# A nanobody against a Marinobacter phosphohydrolase

The starting design is a 126-residue nanobody that sits against a largely helical face of a phosphohydrolase from Marinobacter sp. Nothing here has been assayed: all structures and effects on binding are a model's predictions.

Target sequence: MRSGDYIARCGVEGDDSWTLTASGLKLVYLRPEVESICLDDIAQHLSMLCRFTGAVSQFYSVAQHSVFVGALVKQVLDDEGVDRGVDYWDQILAALLHDAEETYTNDLASPLKSCIRGKYKWIASGIERKVFERYGIDWDYRNALVKACDNKAIIVERFYFMPEHPDWPKVSVEEMEYPKPRLMEHDEAKLIFTNTVRAALKVRNALLAEVNGA

Starting nanobody: QVQLQESGGGLVQAGGSLRLSCAASGGDISDLSMAWFRQAPGKAREFAAGISSVGDETDYEDSVKGRFTISRDNAKNTMYLQMNSLKPEDTAVYYCAAIYLSYGRGLWKEKYMDYWGKGTQVTVSS

This is the structural model for those sequences.
């Protein structure tokens, strides 16, 4: 089974182009639904996707990157003394899931995305919003803190794992403050990502129930 | 949600030994960095010993180095603190603590700990 005529299917009103997930679910790209989204698929797919389209010295998954961004957000919140309420855990969850749409769209390099017209970004954003909806996370938590920590993670990852080029602005890190991330094989990354997200959801949902009087 | 329970505290004479245990329930400790803190009477709670999630890195406060050994058994969901050559200055409530989702160095601060036990009293008599 194959994609039909790419141009005719893409842009035809009512186009139901879709992808099969590892657990056998169907996600329709132009109208994603929460019923097509599960954590096992996200963890499985993200742990099998290598960052930077594989331009790294060793395998480094999107799942591991997502855990790293979550850790950086948590560190900022802890350093600022933010109470461990619903808001605290929602910010961590937003960080952990900030690339979850790549489960369905792959990890395209940012320069390639900028060469593609805005329809790709619209589709990817729609899926990401549906992931947040699936887990009850307000879209507003996809915010400046998450972005800043993602950018920091990328700088650290570039420093340790990517080659240099004269046309690419150099990065540096304080290695005592930002040690090399421990690399994980895909099955370890899948397990750690899954457990990390589940633990945060469990605490956040219990806190939310207390606030609502449930 | 992970719950931590210390045991093994008590009264011991100076020069003696004790082994503290921290048993976890409601979750798996294999992904958590874990630590012992202690609070002497009238003092702030302070870091004593820490251990990474896989057990490959340990850290100790200077006054306990060489006398205390932190270890973990992830299969039993338990962390341990072996305390030898105990001194009256080691008298404190000892707390087990754990960090969810950690990165980097300098982890062993109260503000980074996500789970705490209730504490166990260690009293070292002269």
């Amino acid at each position: 089974m194959r994609s039909g005529d790419y141009i005719a299917r893409c842009g035809v009103e009512g186009d139901d182009s879709w992808t099969l997930t590892a657990s056998g679910l169907k996600l329709v790209y132009l109208r994603p639904e929460v019923e097509s989204i599960c954590l096992d698929d996200i963890a499985q797919h993200l742990s099998m996707l290598c960052r930077f389209t594989g331009a790294v010295s060793q395998f480094y998954s999107v799942a591991q990157h997502s855990v790293f961004v979550g850790a950086l957000v948590k560190q900022v919140l802890d350093d600022e003394g933010v109470d461990r309420g619903v808001d605290y855990w929602d910010q961590i969850l937003a960080a952990l899931l900030h690339d979850a749409e790549e489960t369905y769209t792959n990890d395209l390099a940012s320069p390639l995305k900028s060469c593609i017209r805005g329809k790709y970004k619209w589709i990817a954003s729609g899926i990401e919003r549906k992931v947040f909806e699936r887990y009850g996370i307000d879209w507003d938590y996809r915010n400046a803190l998450v972005k800043a920590c993602d950018n920091k993670a990328i700088i650290v990852e570039r420093f340790y794992f990517m080659p240099e080029h004269p046309d690419w602005p150099k990065v540096s890190v304080e290695e005592m403050e930002y040690p090399k991330p421990r690399l994980m094989e895909h099955d370890e990354a899948k397990l750690i990502f899954t457990n990390t997200v589940r633990a945060a959801l469990k605490v956040r949902n219990a806190l939310l129930a207390e606030v609502n009087g449930a | 949600q992970v719950q931590l329970q210390e045991s093994g505290g008590g009264l011991v004479q100076a020069g003696g030994s004790l082994r503290l245990s921290c048993a976890a329930s409601g979750g798996d400790i294999s992904d958590l960095s874990m630590a012992w803190f202690r609070q002497a009477p009238g003092k702030a709670r302070e870091f004593a010993a820490g251990i990474s999630s896989v057990g490959d890195e340990t850290d100790y406060e200077d006054s306990v180095k060489g006398r205390f050994t932190i270890s973990r058994d992830n299969a039993k969901n338990t962390m341990y603190l072996q305390m030898n050559s105990l001194k009256p200055e080691d008298t404190a409530v000892y707390y087990c603590a754990a960090i969810y989702l950690s990165y980097g160095r300098g982890l062993w601060k109260e503000k980074y700990m996500d789970y705490w036990g209730k504490g166990t009293q260690v009293t070292v008599s002269s």

Numbering runs sequentially along each chain and follows no antibody scheme. CDR3 supplies most of the interface. Its Y100, L101 and Y103 cover mostly nonpolar target surface, while its K111, Y112 and D114 meet a charged patch formed by target K74, D78, D79 and R84. In CDR1, D31 hydrogen-bonds to target N195. Each design is built on and compared with the baseline, the best design so far.

## 1. Y100E

Binder Y100 rests against target K74, W89, T196 and A199, with hydrogen bonds to K74 and the T196 backbone. If Y100E is made, the nanobody is predicted to bind far worse. Of these partners, glutamate keeps only W89. It probably covers too little of this nonpolar surface and brings a charge that is costly to bury.

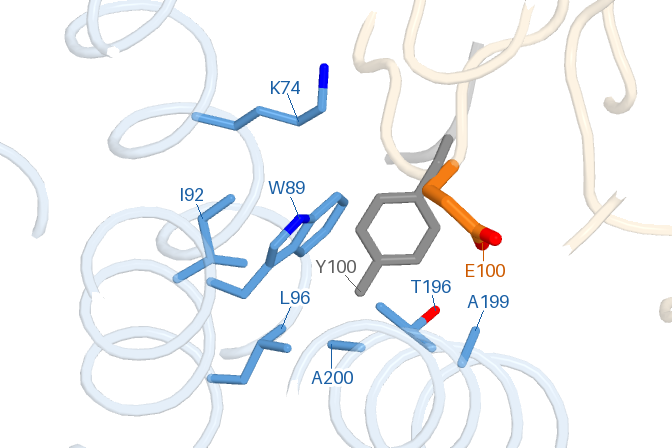
Y100E near target K74, W89, T196 and A199, with the old side chain gray, the new one orange and target residues blue. Only one of the repeated predictions is pictured each time, with dashes for its possible hydrogen bonds; some don't hold up in repeat predictions, and the text doesn't count them.

## 2. L101I, G104A and D114T

Binder L101 contacts target V67, G70, A71 and T196; G104 grazes target E177 and P179; and D114 forms salt bridges with target K74 and R84. Applied together, L101I, G104A and D114T yield a far looser predicted binder. It cannot be placed reliably on the target. Losing the aspartate's charge is a plausible cause, but no swap is isolated.

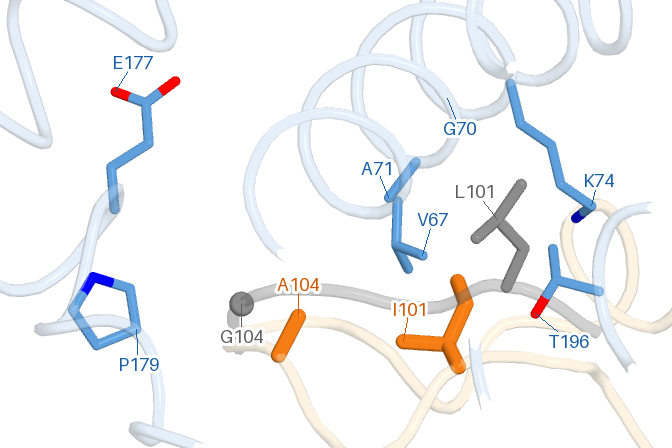
L101I and G104A laid onto the earlier design's pose, near target V67, A71, P179 and T196.

## 3. I99M

Binder I99 only brushes target K74. Were the nanobody to take on I99M, the expected result would be improved binding, so this design becomes the baseline. Methionine makes equally little contact, but its neighbours adjust: binder L101 reaches target K74, and the backbones of binder Y103 and M113 hydrogen-bond to target Q75 and R84, respectively. Binder Y100 loses its packing against target K74 and its hold on T196. The benefit seems indirect, perhaps a resettling of the loop.

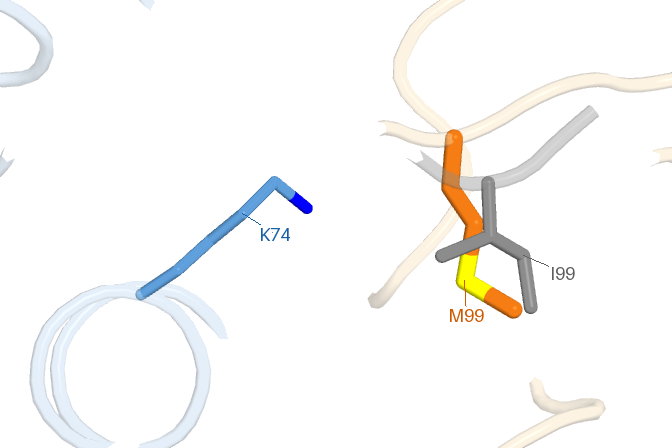
I99M beside target K74.

## 4. L101Y

Binder L101 now lies against target A71, K74 and T196. Consider L101Y, which is predicted to worsen binding greatly. Tyrosine keeps those partners, adds target I92 and hydrogen-bonds to the T196 backbone, while binder D114 loses packing against target R84 and W89. The contacts do not readily explain so large a loss; the ring may be too bulky here.

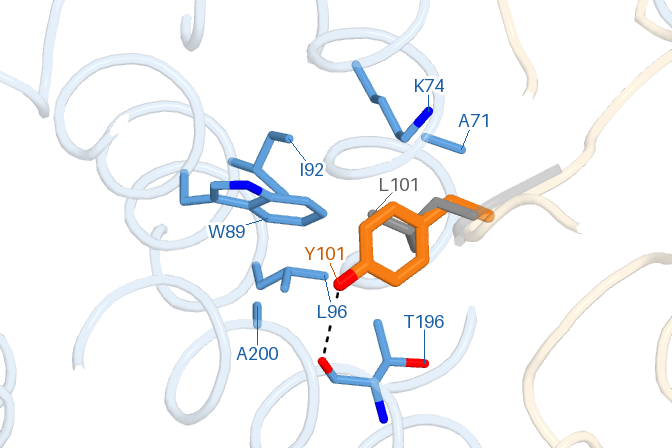
L101Y among target A71, K74, I92 and T196.

## 5. K111R

Binder K111 forms a salt bridge with target D79 and a backbone hydrogen bond to target R84. Carrying K111R, the nanobody is expected to bind much like the baseline, and the swap is not kept. Arginine preserves both interactions and also touches target D78, suggesting that either positive side chain serves.

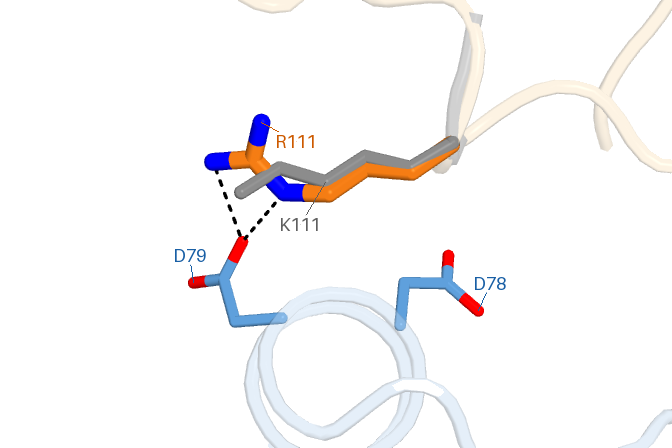
K111R beside target D78 and D79.

## 6. D56G, G104Y and R105K

In CDR2, D56 forms a salt bridge with target R182. Binder G104 skims target E177 and P179, and R105 leans on target M176. When D56G, G104Y and R105K are applied, modelled binding weakens. The new tyrosine meets target F68, Y178 and P179, but the salt bridge disappears, lysine makes only faint contact, and binder Y103 loses target L72 and Q75. The added ring may compete with Y103 for the same surface, though the swaps' effects cannot be separated.

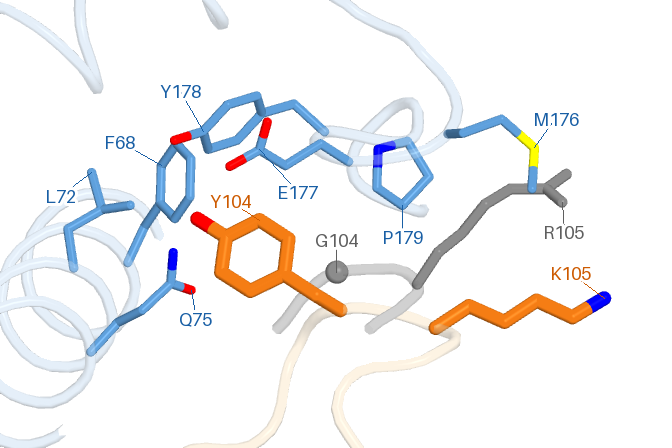
G104Y and R105K near target F68, M176, Y178 and P179.

## 7. Y100H, Y103R and Y112H

Binder Y100 touches target W89 and A199; Y103 covers target F68, L72, Y178 and P179; and Y112 lies along target Q75, D78 and D79, hydrogen-bonding to the last. If Y100H, Y103R and Y112H are made, predicted binding is far worse. No dependable arrangement of the complex emerges, possibly because too much aromatic packing is lost at once.

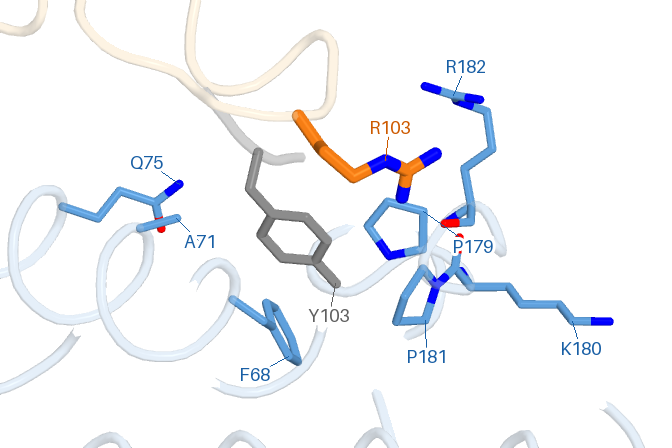
Y103R laid onto the earlier design's pose, near target F68, Q75 and P179.

## 8. Y100H, L101R and D114E

Between them, binder Y100 and L101 cover target A71, K74, W89, T196 and A199, while D114 pairs with target K74 and R84. Applied to the baseline, Y100H, L101R and D114E yield a much looser binder in the model. Its position is uncertain, so new contacts cannot be read. Arginine in the leucine's largely nonpolar site is a reasonable but unproven suspect.

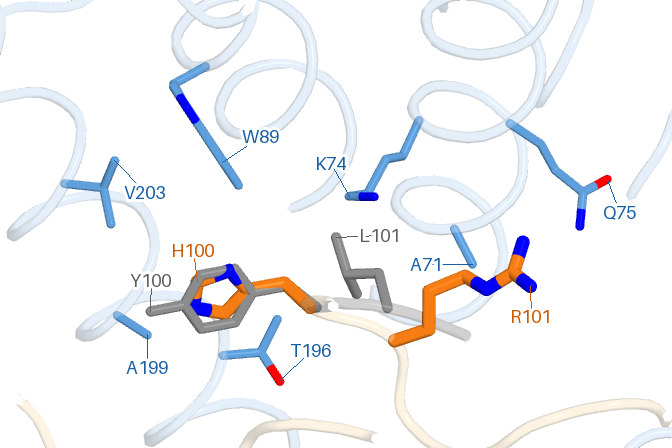
L101R and Y100H laid onto the earlier design's pose, near target A71, K74, W89 and T196.

## 9. D56G, G104F and R105L

Binder D56 still pairs with target R182, G104 hardly reaches the target, and R105 rests on target M176. Were the nanobody to take on D56G, G104F and R105L, predicted binding would improve, and all three join the baseline.

Phenylalanine settles against target V67, M184 and I192, and leucine against target F68, A71, L72, Q75 and Y178, taking over F68 and L72 from binder Y103. Binder V54 and L107 gain contact with target I192 and Q75, respectively, and binder S102 hydrogen-bonds to target K74. Broader nonpolar burial probably outweighs the lost salt bridge. Design 6 shares D56G, so the difference between them lies in the pair at 104 and 105.

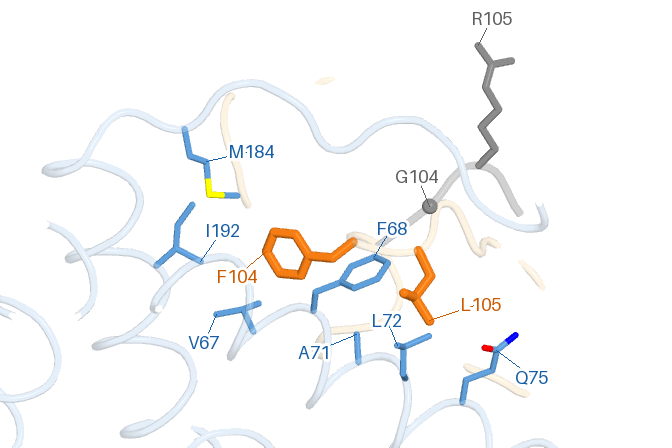
R105L and G104F, with the old binder laid onto the new pose, near target V67, F68, L72, M184 and I192.

## 10. V54A, S102F and F104S

Binder V54 touches target I192, S102 hydrogen-bonds to target K74, and F104 covers target V67, M184 and I192. Consider V54A, S102F and F104S, which together worsen computed binding sharply. Neither A54 nor F102 holds a stable contact, and S104 only grazes target F68 and A71. A new salt bridge from binder E57 to target R182 apparently cannot replace the lost packing and hydrogen bond.

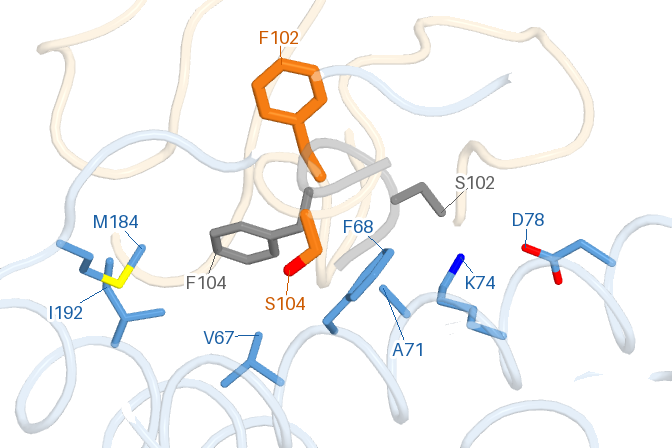
F104S and S102F near target V67, K74, M184 and I192.

## 11. L105W

Binder L105 nestles among target F68, A71, L72, Q75 and Y178. Carrying L105W, the nanobody is predicted to bind worse than the baseline. Tryptophan keeps all of these except Q75, but binder S102, F104 and L107 lose target K74, I192 and Q75, respectively. The larger side chain may push its neighbours out of place.

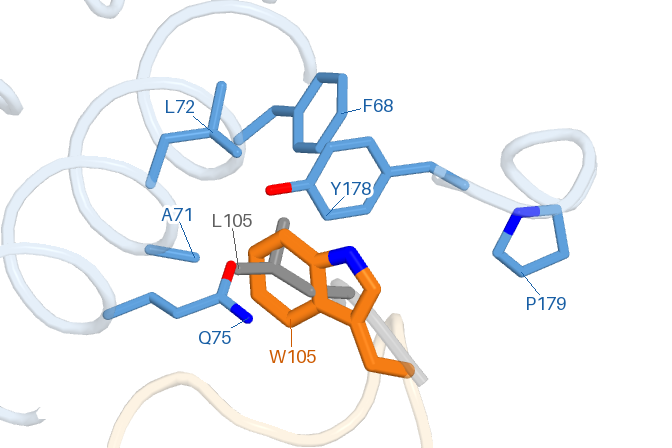
L105W among target F68, A71, L72, Q75 and Y178.

## 12. F104H

Binder F104 spans target V67, M184 and I192. When F104H is applied, predicted binding persists about unchanged, and the baseline keeps phenylalanine. Histidine retains only target V67, which suggests that a ring here need not reach M184 and I192.

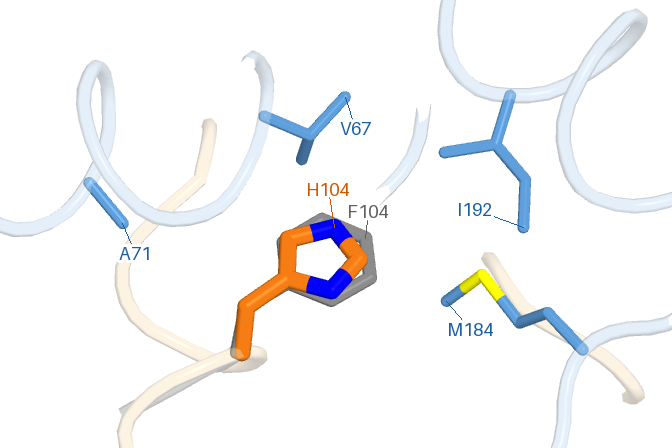
F104H near target V67, M184 and I192.

## 13. E57K, L101F and Y112R

Binder E57 brushes target R182; L101 contacts target A71, K74 and T196; and Y112 lines target Q75, D78 and D79. If E57K, L101F and Y112R are made, the nanobody is expected to bind far worse. Lysine stays peripheral, phenylalanine adds target I92 and L96, and arginine forms a salt bridge with target D79. However, binder S102 loses target K74, and binder F104 loses target V67 and I192. As in design 4, a ring at 101 may unseat the loop, although the other swaps could contribute.

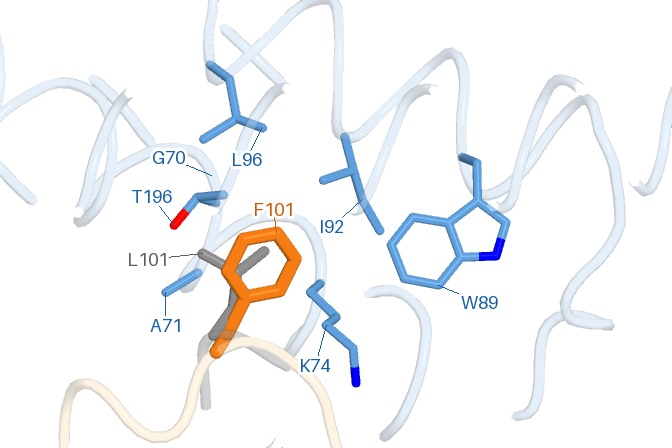
L101F among target A71, K74, I92, L96 and T196.

## 14. S102P, Y112K and D114N

Binder S102, Y112 and D114 all engage target K74; Y112 also hydrogen-bonds to target D79, and D114 pairs with target R84. Applied together, S102P, Y112K and D114N yield a far weaker predicted binder. The model finds no convincing placement for it. Proline removes a hydroxyl, lysine a ring and asparagine a negative charge, which together probably dismantle the network around target K74.

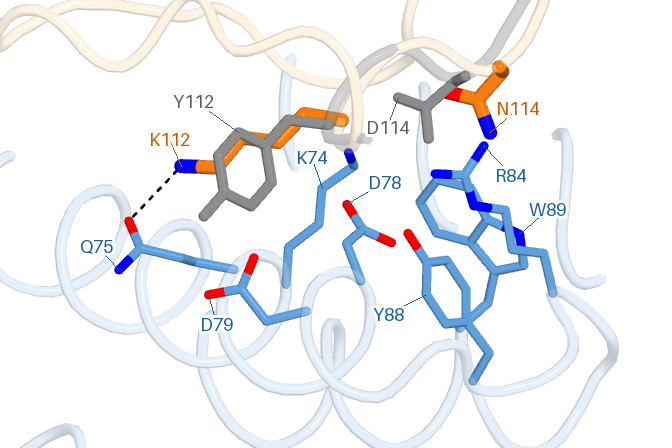
Y112K and D114N near target K74, D78, D79 and R84.

## 15. Y100R

Binder Y100 now lies on target W89, A199 and V203. Were the nanobody to take on Y100R, the computed result would be a large loss of binding. Arginine keeps only A199, and binder D31 loses its contact with that residue. Since glutamate also fares badly here, the site seems to prefer an uncharged ring to either charge.

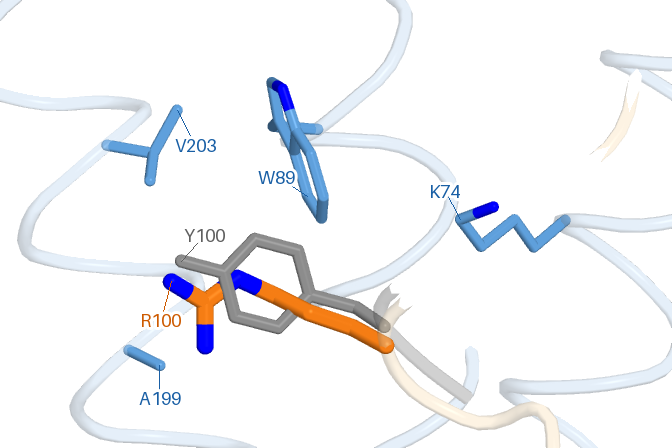
Y100R near target W89, A199 and V203.

## What the target asks of a binder

The best design is design 9, which carries I99M, D56G, G104F and R105L. It is predicted to bind far better than the start, with a confidently modelled interface.

Final nanobody: QVQLQESGGGLVQAGGSLRLSCAASGGDISDLSMAWFRQAPGKAREFAAGISSVGGETDYEDSVKGRFTISRDNAKNTMYLQMNSLKPEDTAVYYCAAMYLSYFLGLWKEKYMDYWGKGTQVTVSS

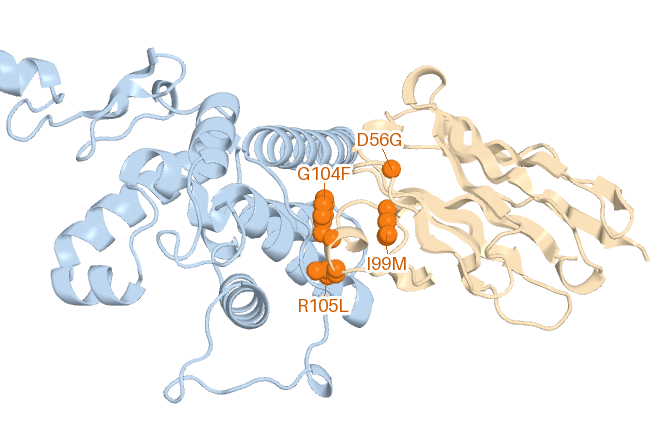
The final complex, with the target pale blue, the binder pale orange and side chains that differ from the start as orange spheres.

The predictions favor a CDR3 that spreads well-fitted hydrophobic side chains across the target's helices. On the binder, that means tyrosine at 100 against target W89, A199 and V203, leucine at 101 against target A71 and T196, and leucine at 105 against target F68, L72 and Y178. Either phenylalanine or histidine serves at 104, beside target V67, and methionine at 99 appears to help indirectly.

At the charged patch, they favor lysine or arginine at binder position 111, facing target D79. They also favor keeping binder S102, Y112 and D114 around target K74, although these are changed only in combination with other swaps. They count against a charge at 100, and against bulkier rings in place of the leucines at 101 and 105, even where a ring touches more of the target.